The target is guanine deaminase from Pseudomonadota.

Target sequence: MYQETFMKRALALSAKALETPGTEPFGAVVVKDGWVVGEGLNHSVANFDPTSHGEVEAIRDACRRLRSVDLAGCDLYTSCEPCALCVAAMRIVGIRELFYAASMEQAGQAFDGLPAAARHPIDVDDLRAEAGAPLALRKMPAQQHLADKATEVLAAWAAPRKR

Starting nanobody (VHH), numbered sequentially along the chain: QVQLVESGGGLVQAGGSLRLSCAASGLTFDNYVLGWFRQAPGKEREFVAAIFTETDAIYADSVKGRFTISRDNSKNTQYLQMNSLKPEDTAVYYCAAREIGVPRGGKRKDYWGQGTQVTVSS

Computed backbone of the complex, before any changes:
């Protein structure tokens, strides 16, 4: 069930970017049954880590604090509609429900006219489409090499874990 | 049988301080997130603070800077130090413990205390 206090918390996190160099105004909070268990703000530039989106940081934070890679039953509150990277992260950890404030379109309008030095735009529709496409249809070419050797490692890792 | 028992509530003047304690029996805190929630009359129970390790805690924005959560695993006790109390802090305070490290698909158990009244007069 949506609770406004947690969205306000995500928005307060996003507002820290107004005063913090190397951050962008994308804040997120992970909540489990009323417990705040994770928080994140986009530190992509500050950390030189393009995956350091607010949602990904909140998920990492929650997983570390709960000592689990499973966030089943957790809800994620984010200040802005997530991109494909963040949606995939949420699906992998089992986030129950996403609550977002600004849409991608609203964020795009707010950033309209920014110079290239201020922010490099991400084509979020293109990213979403490519992530779901078959390998042969993606813009990023892909080639398979050494499949037999890679499969040997996978099997070796799996064998003792099947017993 | 797990039990959580709060103590240390009471009446205090605005600007004053209280220290709440929560003693546990029937569990070891090592595998638990510990926390405090509060419920004012006519309002929903709200998050106050959680402590994940002796050095890793998170607070509601309304209490950050004024409240400090801590834990002493050797005594199976957690604490909430409340400073600079305001009338808005008046509520029943509940301690809680939530199991961590549960395998995927397993159920986490939550334990709650009975609550202790904190009243802050203006």
């Amino acid at each position: 069930m949506y609770q406004e206090t947690f969205m306000k918390r995500a928005l307060a996190l996003s507002a820290k970017a107004l005063e913090t160099p190397g951050t962008e105004p994308f804040g997120a909070v992970v909540v489990k049954d009323g417990w705040v268990v994770g928080e994140g703000l986009n530190h992509s530039v500050a950390n030189f880590d393009p995956t350091s989106h607010g949602e990904v940081e909140a998920i990492r934070d929650a997983c570390r604090r709960l000592r689990s890679v499973d966030l089943a039953g957790c809800d994620l509150y984010t200040s802005c509609e997530p991109c494909a990277l963040c949606v995939a992260a949420m699906r992998i950890v089992g986030i129950r429900e996403l609550f977002y404030a600004a849409s991608m379109e609203q964020a795009g309008q707010a950033f309209d006219g920014l110079p290239a030095a201020a922010r490099h735009p991400i084509d979020v529709d293109d990213l979403r489409a490519e992530a779901g496409a078959p390998l042969a249809l993606r813009k990023m070419p892909a080639q398979q090499h050494l499949a037999d050797k890679a499969t040997e490692v996978l099997a070796a890792w799996a064998a003792p874990r099947k017993r | 049988q797990v039990q959580l028992v709060e103590s240390g509530g009471g009446l205090v003047q605005a600007g004053g301080s209280l220290r709440l304690s929560c003693a546990a029996s029937g569990l070891t805190f090592d595998n638990y997130v510990l926390g405090w929630f509060r419920q004012a009359p006519g309002k929903e129970r709200e998050f106050v603070a959680a402590i994940f390790t002796e050095t890793d805690a998170i607070y509601a924005d309304s209490v950050k800077g004024r409240f400090t959560i801590s834990r002493d695993n050797s005594k199976n006790t957690q604490y909430l130090q409340m400073n600079s109390l305001k009338p808005e802090d008046t509520a029943v305070y509940y301690c809680a413990a939530r199991e961590i490290g549960v395998p995927r698909g397993g159920k986490r158990k939550d334990y709650w205390g009975q609550g202790t009244q904190v009243t802050v007069s203006s």

All structures and changes in binding described here are computed predictions, not measurements.

## Candidate 1: V33M

V33M, in the binder's CDR1, is predicted to bind more tightly than the starting design. Val33 packs against Trp35, on a strand of the target. Methionine keeps that contact and also reaches the target's Val37 and Leu66, while the binder's Arg98 stops packing against target Asp33. The likely benefit is that a longer, flexible nonpolar side chain covers more of this hydrophobic patch. This candidate becomes the incumbent, the best design so far, on which the next changes are made.

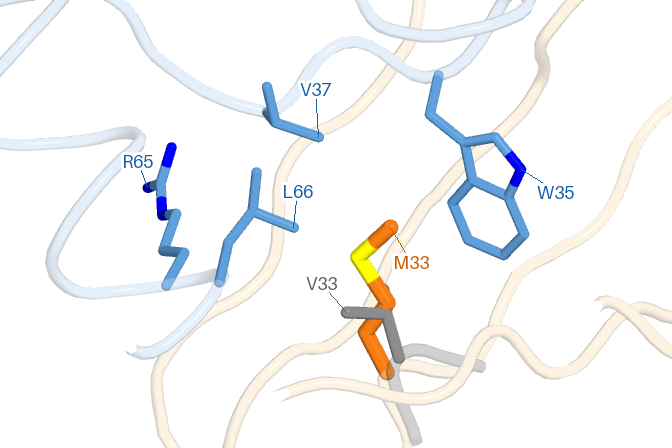
V33M beside target Trp35, Val37, Arg65 and Leu66, with the old side chain gray, the new one orange and the target's residues blue. The close-ups each come from a single predicted structure, whose polar contacts are dashed; the discussion ignores those that don't recur across predictions.

## Candidate 2: F52W+G101Y

F52W+G101Y is expected to be a much weaker binder. In the incumbent, Phe52 of CDR2 lies against the target's Arg65, and Gly101 of CDR3 makes a backbone-to-backbone hydrogen bond with target Leu66. The candidate has no reliable modelled placement, so its contacts cannot be read. Both changes add bulk where the chains meet, and either could disturb the fit. Neither is kept.

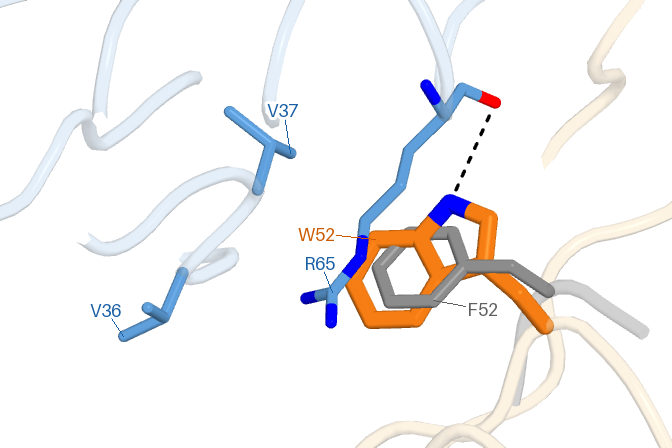
F52W with target Val36, Val37 and Arg65.

## Candidate 3: I58T+G105S

For I58T+G105S, the predicted effect is positive. Ile58 in CDR2 packs against the target's Val36 and Glu39. Threonine keeps the Val36 contact and hydrogen-bonds to target Arg9, a sensible match for a site that mixes nonpolar and charged groups. In CDR3, Gly105 only grazes target Asp70, and Ser105 finds no lasting partner.

Elsewhere, binder Asp56 gains packing against target Arg65, while binder Arg104 and Arg108 lose their contacts with target Asp70 and Ser68, respectively. The new hydrogen bond may explain the gain, but the changes are not separated. Both carry forward.

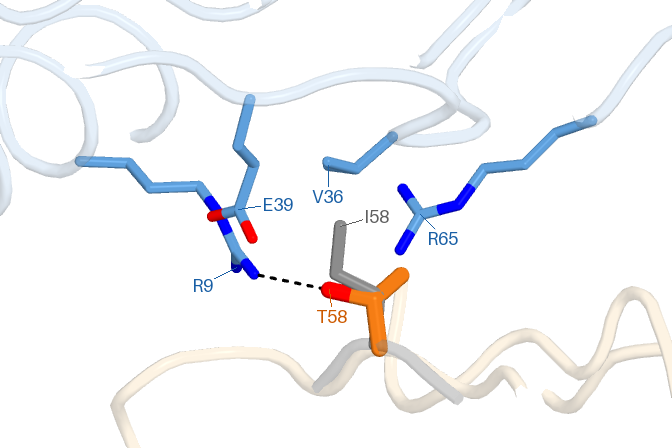
I58T with target Arg9, Val36, Glu39 and Arg65.

## Candidate 4: M33I+I100R

M33I+I100R is computed to be strongly unfavorable. Here Ile33 touches only the target's Trp35, giving up methionine's reach to Val37 and Leu66. In CDR3, Ile100 packs against target Leu66 and Arg67. Arginine loses Leu66 and, although it hydrogen-bonds to the target backbone at Arg65, puts its positive charge beside Arg67, which it still touches. Binder Arg98 regains packing on target Asp33. Lost hydrophobic contact and charge repulsion could both contribute, and the incumbent stays.

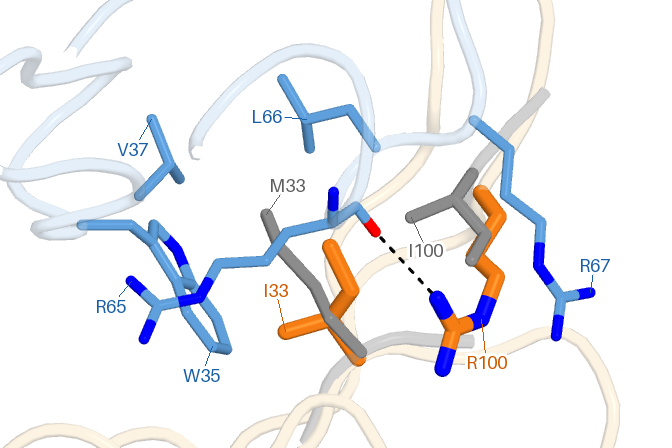
M33I+I100R with target Trp35, Val37, Arg65, Leu66 and Arg67.

## Candidate 5: D30R+L34I

With D30R+L34I, both in CDR1, the nanobody is predicted to bind far more weakly. The incumbent's Asp30 has a backbone hydrogen bond with the target's Arg67, and its Leu34 only brushes target Trp35. No dependable complex emerges for the candidate. Reversing a charge near Arg67 might cause repulsion, and isoleucine's branch next to the backbone might reshape the loop, but the contacts cannot settle this. Both changes are dropped.

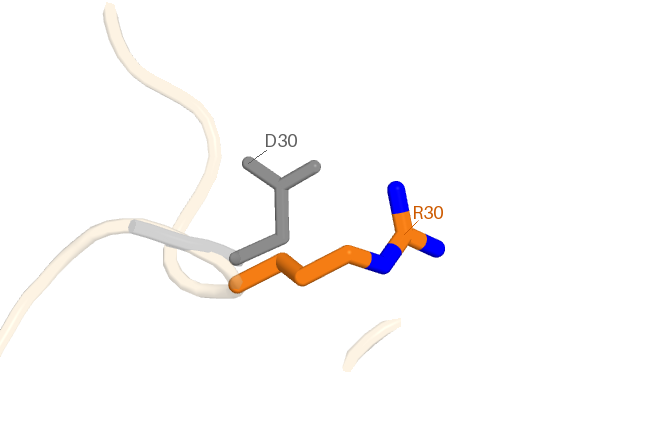
D30R, with no target residue near enough to be drawn.

## Candidate 6: G35M+F52Y

The predicted effect of G35M+F52Y is sharply negative. The binder's Gly35, at the end of CDR1, makes only slight contact with the target's Trp35, while binder Phe52 rests on target Val37 and Arg65. The modelled position of the candidate is too uncertain to give new contacts. Methionine may need room that glycine leaves to the tryptophan, though tyrosine's added hydroxyl could also matter. The incumbent is unchanged.

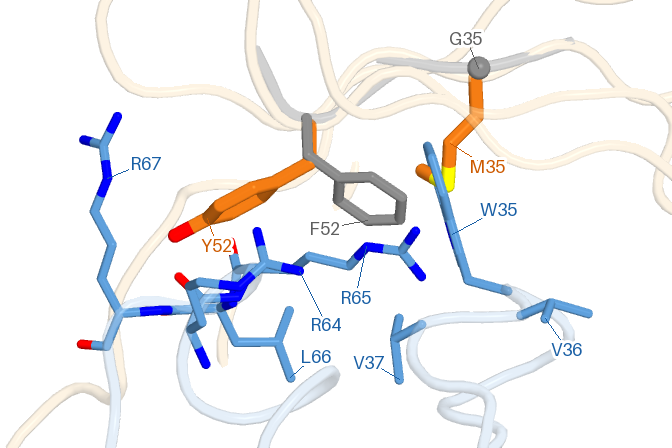
G35M+F52Y laid onto the incumbent's pose, with target Trp35, Val36, Val37, Arg64, Arg65, Leu66 and Arg67.

## Candidate 7: R98L

R98L, in CDR3, is expected to be a stronger binder. Arg98 packs on the target's Trp35 and forms a salt bridge with its Asp33, but also sits near its positively charged Lys32. Leucine keeps the tryptophan contact and removes both the attraction and the repulsion. Binder Arg108 recovers its hydrogen bond to target Ser68, and binder Asp56 loses its packing on target Arg65.

A salt bridge is not automatically worth keeping. With opposite charges side by side on the target and an aromatic ring nearby, a neutral hydrophobic residue appears to fit better. This candidate is the new incumbent.

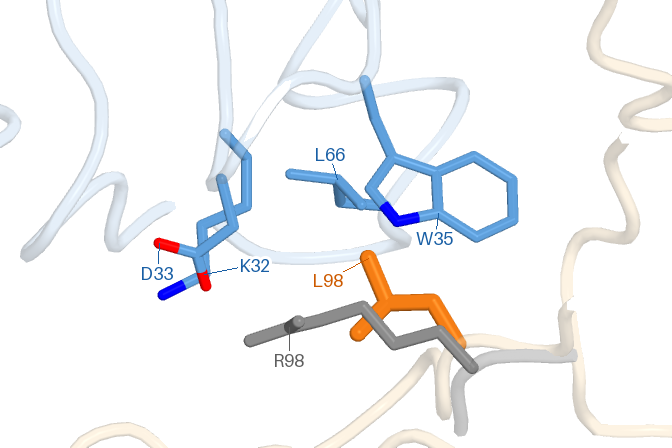
R98L with target Lys32, Asp33, Trp35 and Leu66.

## Candidate 8: F52Y+G101T

F52Y+G101T is computed to be unfavorable. Like phenylalanine, Tyr52 packs on the target's Arg65. It adds hydrogen bonds to that arginine and to the target backbone at Val36, but loses the packing against Val37. Thr101 only skims target Leu66 and Arg67, and glycine's backbone hydrogen bond is gone. Binder Asp110 also comes close to the like-charged target Asp33.

The new hydrogen bonds seem not to repay these costs. Glycine may permit a backbone shape that threonine resists, although this pair cannot assign the loss to one position. Neither change is adopted.

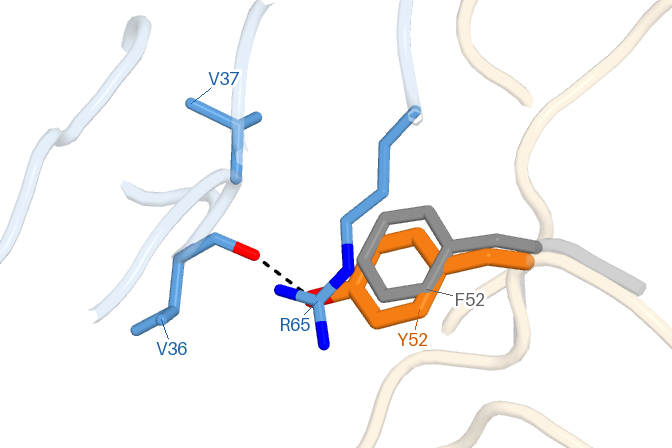
F52Y with target Val36, Val37 and Arg65.

## Candidate 9: T58D+A96F

A much weaker binder is expected from T58D+A96F. In the incumbent, Thr58 hydrogen-bonds to the target's Arg9, and Ala96, at the base of CDR3, packs against target Trp35. The candidate cannot be placed on the target with confidence. Aspartate could pair with Arg9 but might be repelled by target Glu39, and a phenylalanine ring could crowd the tryptophan. Both ideas remain conjecture, and the incumbent holds.

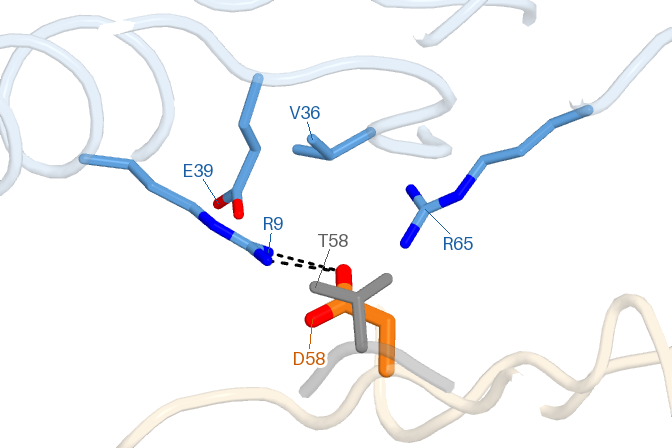
T58D with target Arg9, Val36, Glu39 and Arg65.

## Candidate 10: M33I+D110T

M33I+D110T is predicted to bind more tightly. Ile33 gives up the target's Val37 but this time retains Leu66 as well as Trp35. Asp110 in CDR3 has no steady partner, whereas Thr110 both packs against target Trp35 and hydrogen-bonds to it. Binder Arg108 also gains a hydrogen bond to the target backbone at Asp70.

Threonine's methyl and hydroxyl groups suit an indole, which is mostly nonpolar but carries an NH. The change also removes a negative charge that can approach target Asp33. These are plausible sources of the gain, though neither change is tested alone. Isoleucine is evidently tolerated at 33 here, which shifts suspicion in candidate 4 toward I100R. Both changes enter the incumbent.

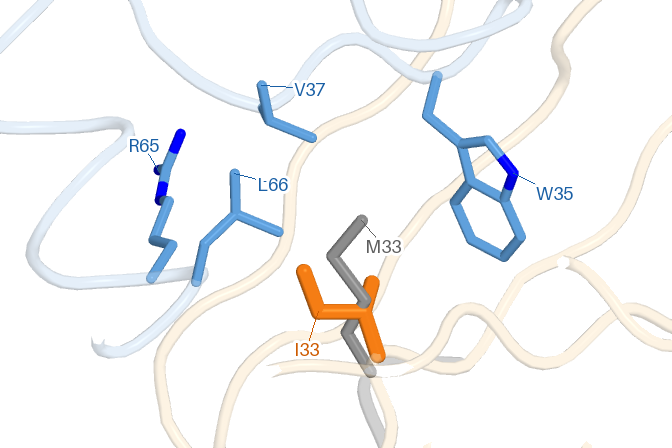
M33I with target Trp35, Val37, Arg65 and Leu66.

## Candidate 11: G35Y

G35Y is computed to be highly unfavorable. The binder's Gly35 hardly contacts the target's Trp35, and with tyrosine in its place no trustworthy binding arrangement is found. Here the loss belongs to a single change. The apparent gap beside glycine may be space the tryptophan needs, or the nanobody itself may not accommodate a ring there. Glycine stays.

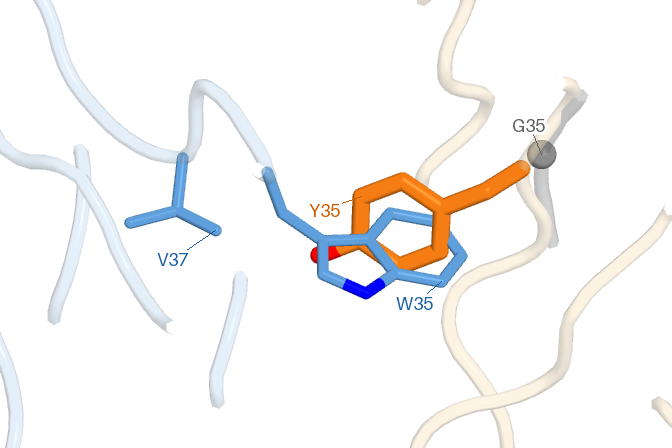
G35Y laid onto the incumbent's pose, with target Trp35 and Val37.

## Candidate 12: G35L

For G35L, the predicted effect is strongly negative. Glycine's light touch on target Trp35 again gives way to an uncertain complex. Leucine is smaller than tyrosine and has no hydroxyl, so the shared problem is probably bulk, which would also fit the methionine in candidate 6. A residue with little contact can still matter by leaving room. The incumbent is retained.

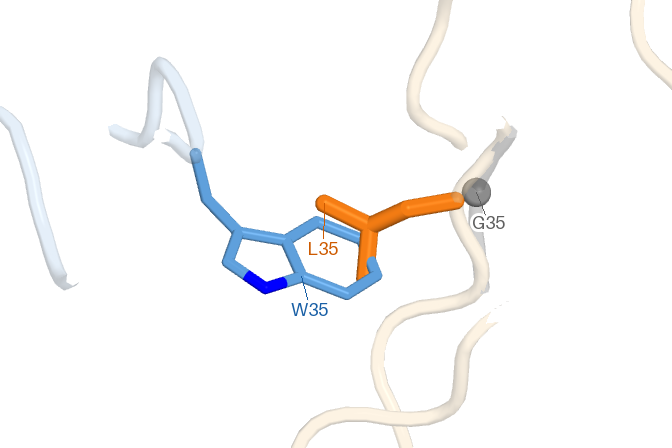
G35L laid onto the incumbent's pose, with target Trp35.

## Candidate 13: F52L+D56S

F52L+D56S, both in CDR2, is predicted to bind much more weakly. The incumbent engages the target's Arg65 through a salt bridge from Asp56 and packing from Phe52, which also touches target Val37. The candidate yields no credible placement. Removing the flat ring and the negative charge together probably leaves this arginine poorly held, but their separate costs are unknown. Both are discarded.

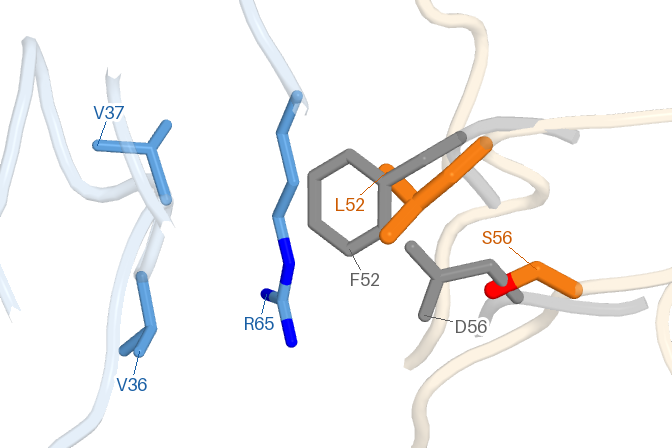
F52L+D56S with target Val36, Val37 and Arg65.

## Candidate 14: Y59A+R108Q

The predicted effect of Y59A+R108Q is roughly neutral. Position 59 in CDR2 hydrogen-bonds to the target's Arg9 through its backbone, so alanine preserves the bond. Arg108 in CDR3 packs on target Leu66 and hydrogen-bonds to target Ser68 and the Asp70 backbone. Glutamine exchanges all this for packing against target Lys32, and binder Thr58 loses contact with target Val36. The contacts do not explain why so much can go at so little cost. With no clear gain, the incumbent remains.

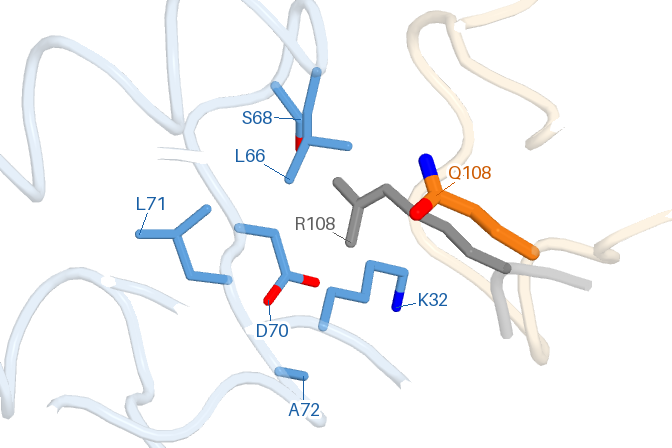
R108Q with target Lys32, Leu66, Ser68, Asp70, Leu71 and Ala72.

## Candidate 15: D56Y+V102P

D56Y+V102P is expected to be a far weaker binder. Tyr56 lies against the target's Arg65 but cannot make aspartate's salt bridge. In CDR3, Pro102 grazes target Ser68 just as valine does, and binder Pro103 gains contact with target Asp70. Meanwhile, binder Phe47 loses target Trp35, and binder Thr58 loses both its bond to target Arg9 and its packing on Val36. The missing salt bridge may loosen this side of the interface, although proline's constraint on the loop could contribute. Neither change is kept.

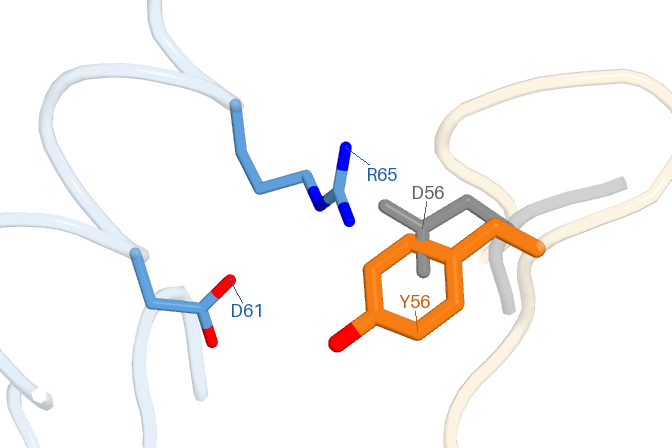
D56Y with target Asp61 and Arg65.

## What the predictions favor

The best design is candidate 10, which carries V33I+I58T+R98L+G105S+D110T. It has a confidently modelled interface and is predicted to bind much more tightly than the start.

Final sequence: QVQLVESGGGLVQAGGSLRLSCAASGLTFDNYILGWFRQAPGKEREFVAAIFTETDATYADSVKGRFTISRDNSKNTQYLQMNSLKPEDTAVYYCAALEIGVPRSGKRKTYWGQGTQVTVSS

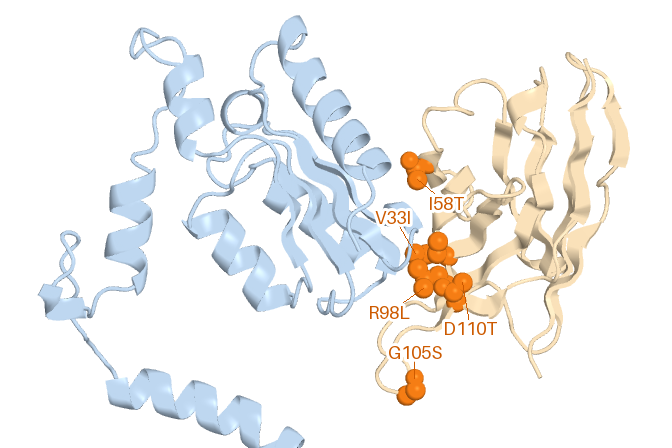
The final complex, with the target pale blue, the binder pale orange and side chains that differ from the start as orange spheres.

The predictions favor a close, largely nonpolar pocket around the target's Trp35. The binder supplies it with Ile33, Leu98, the framework residues Phe37 and Phe47, the small Ala50 and Ala96, and a hydrogen-bonding Thr110. Position 33 takes a hydrophobic side chain that also reaches target Leu66, while 35 is best left as glycine.

At the target's helical Arg65, the favored partners are the binder's Phe52 and negatively charged Asp56. Target Leu66 and Arg67 are met by hydrophobic Ile100, with the Gly101 backbone bonding to Leu66. Target Arg9 is served by a small polar Thr58 and the backbone at 59. The side chains at binder positions 59 and 108 appear more forgiving.

The clearest things to avoid are bulk at binder position 35 and arginine at 98 beside the target's Lys32. With less certainty, because these changes come only in pairs, the predictions also disfavor positive charge near target Arg67, a large residue at binder position 96, and replacing the binder's Phe52, Asp56 or Gly101.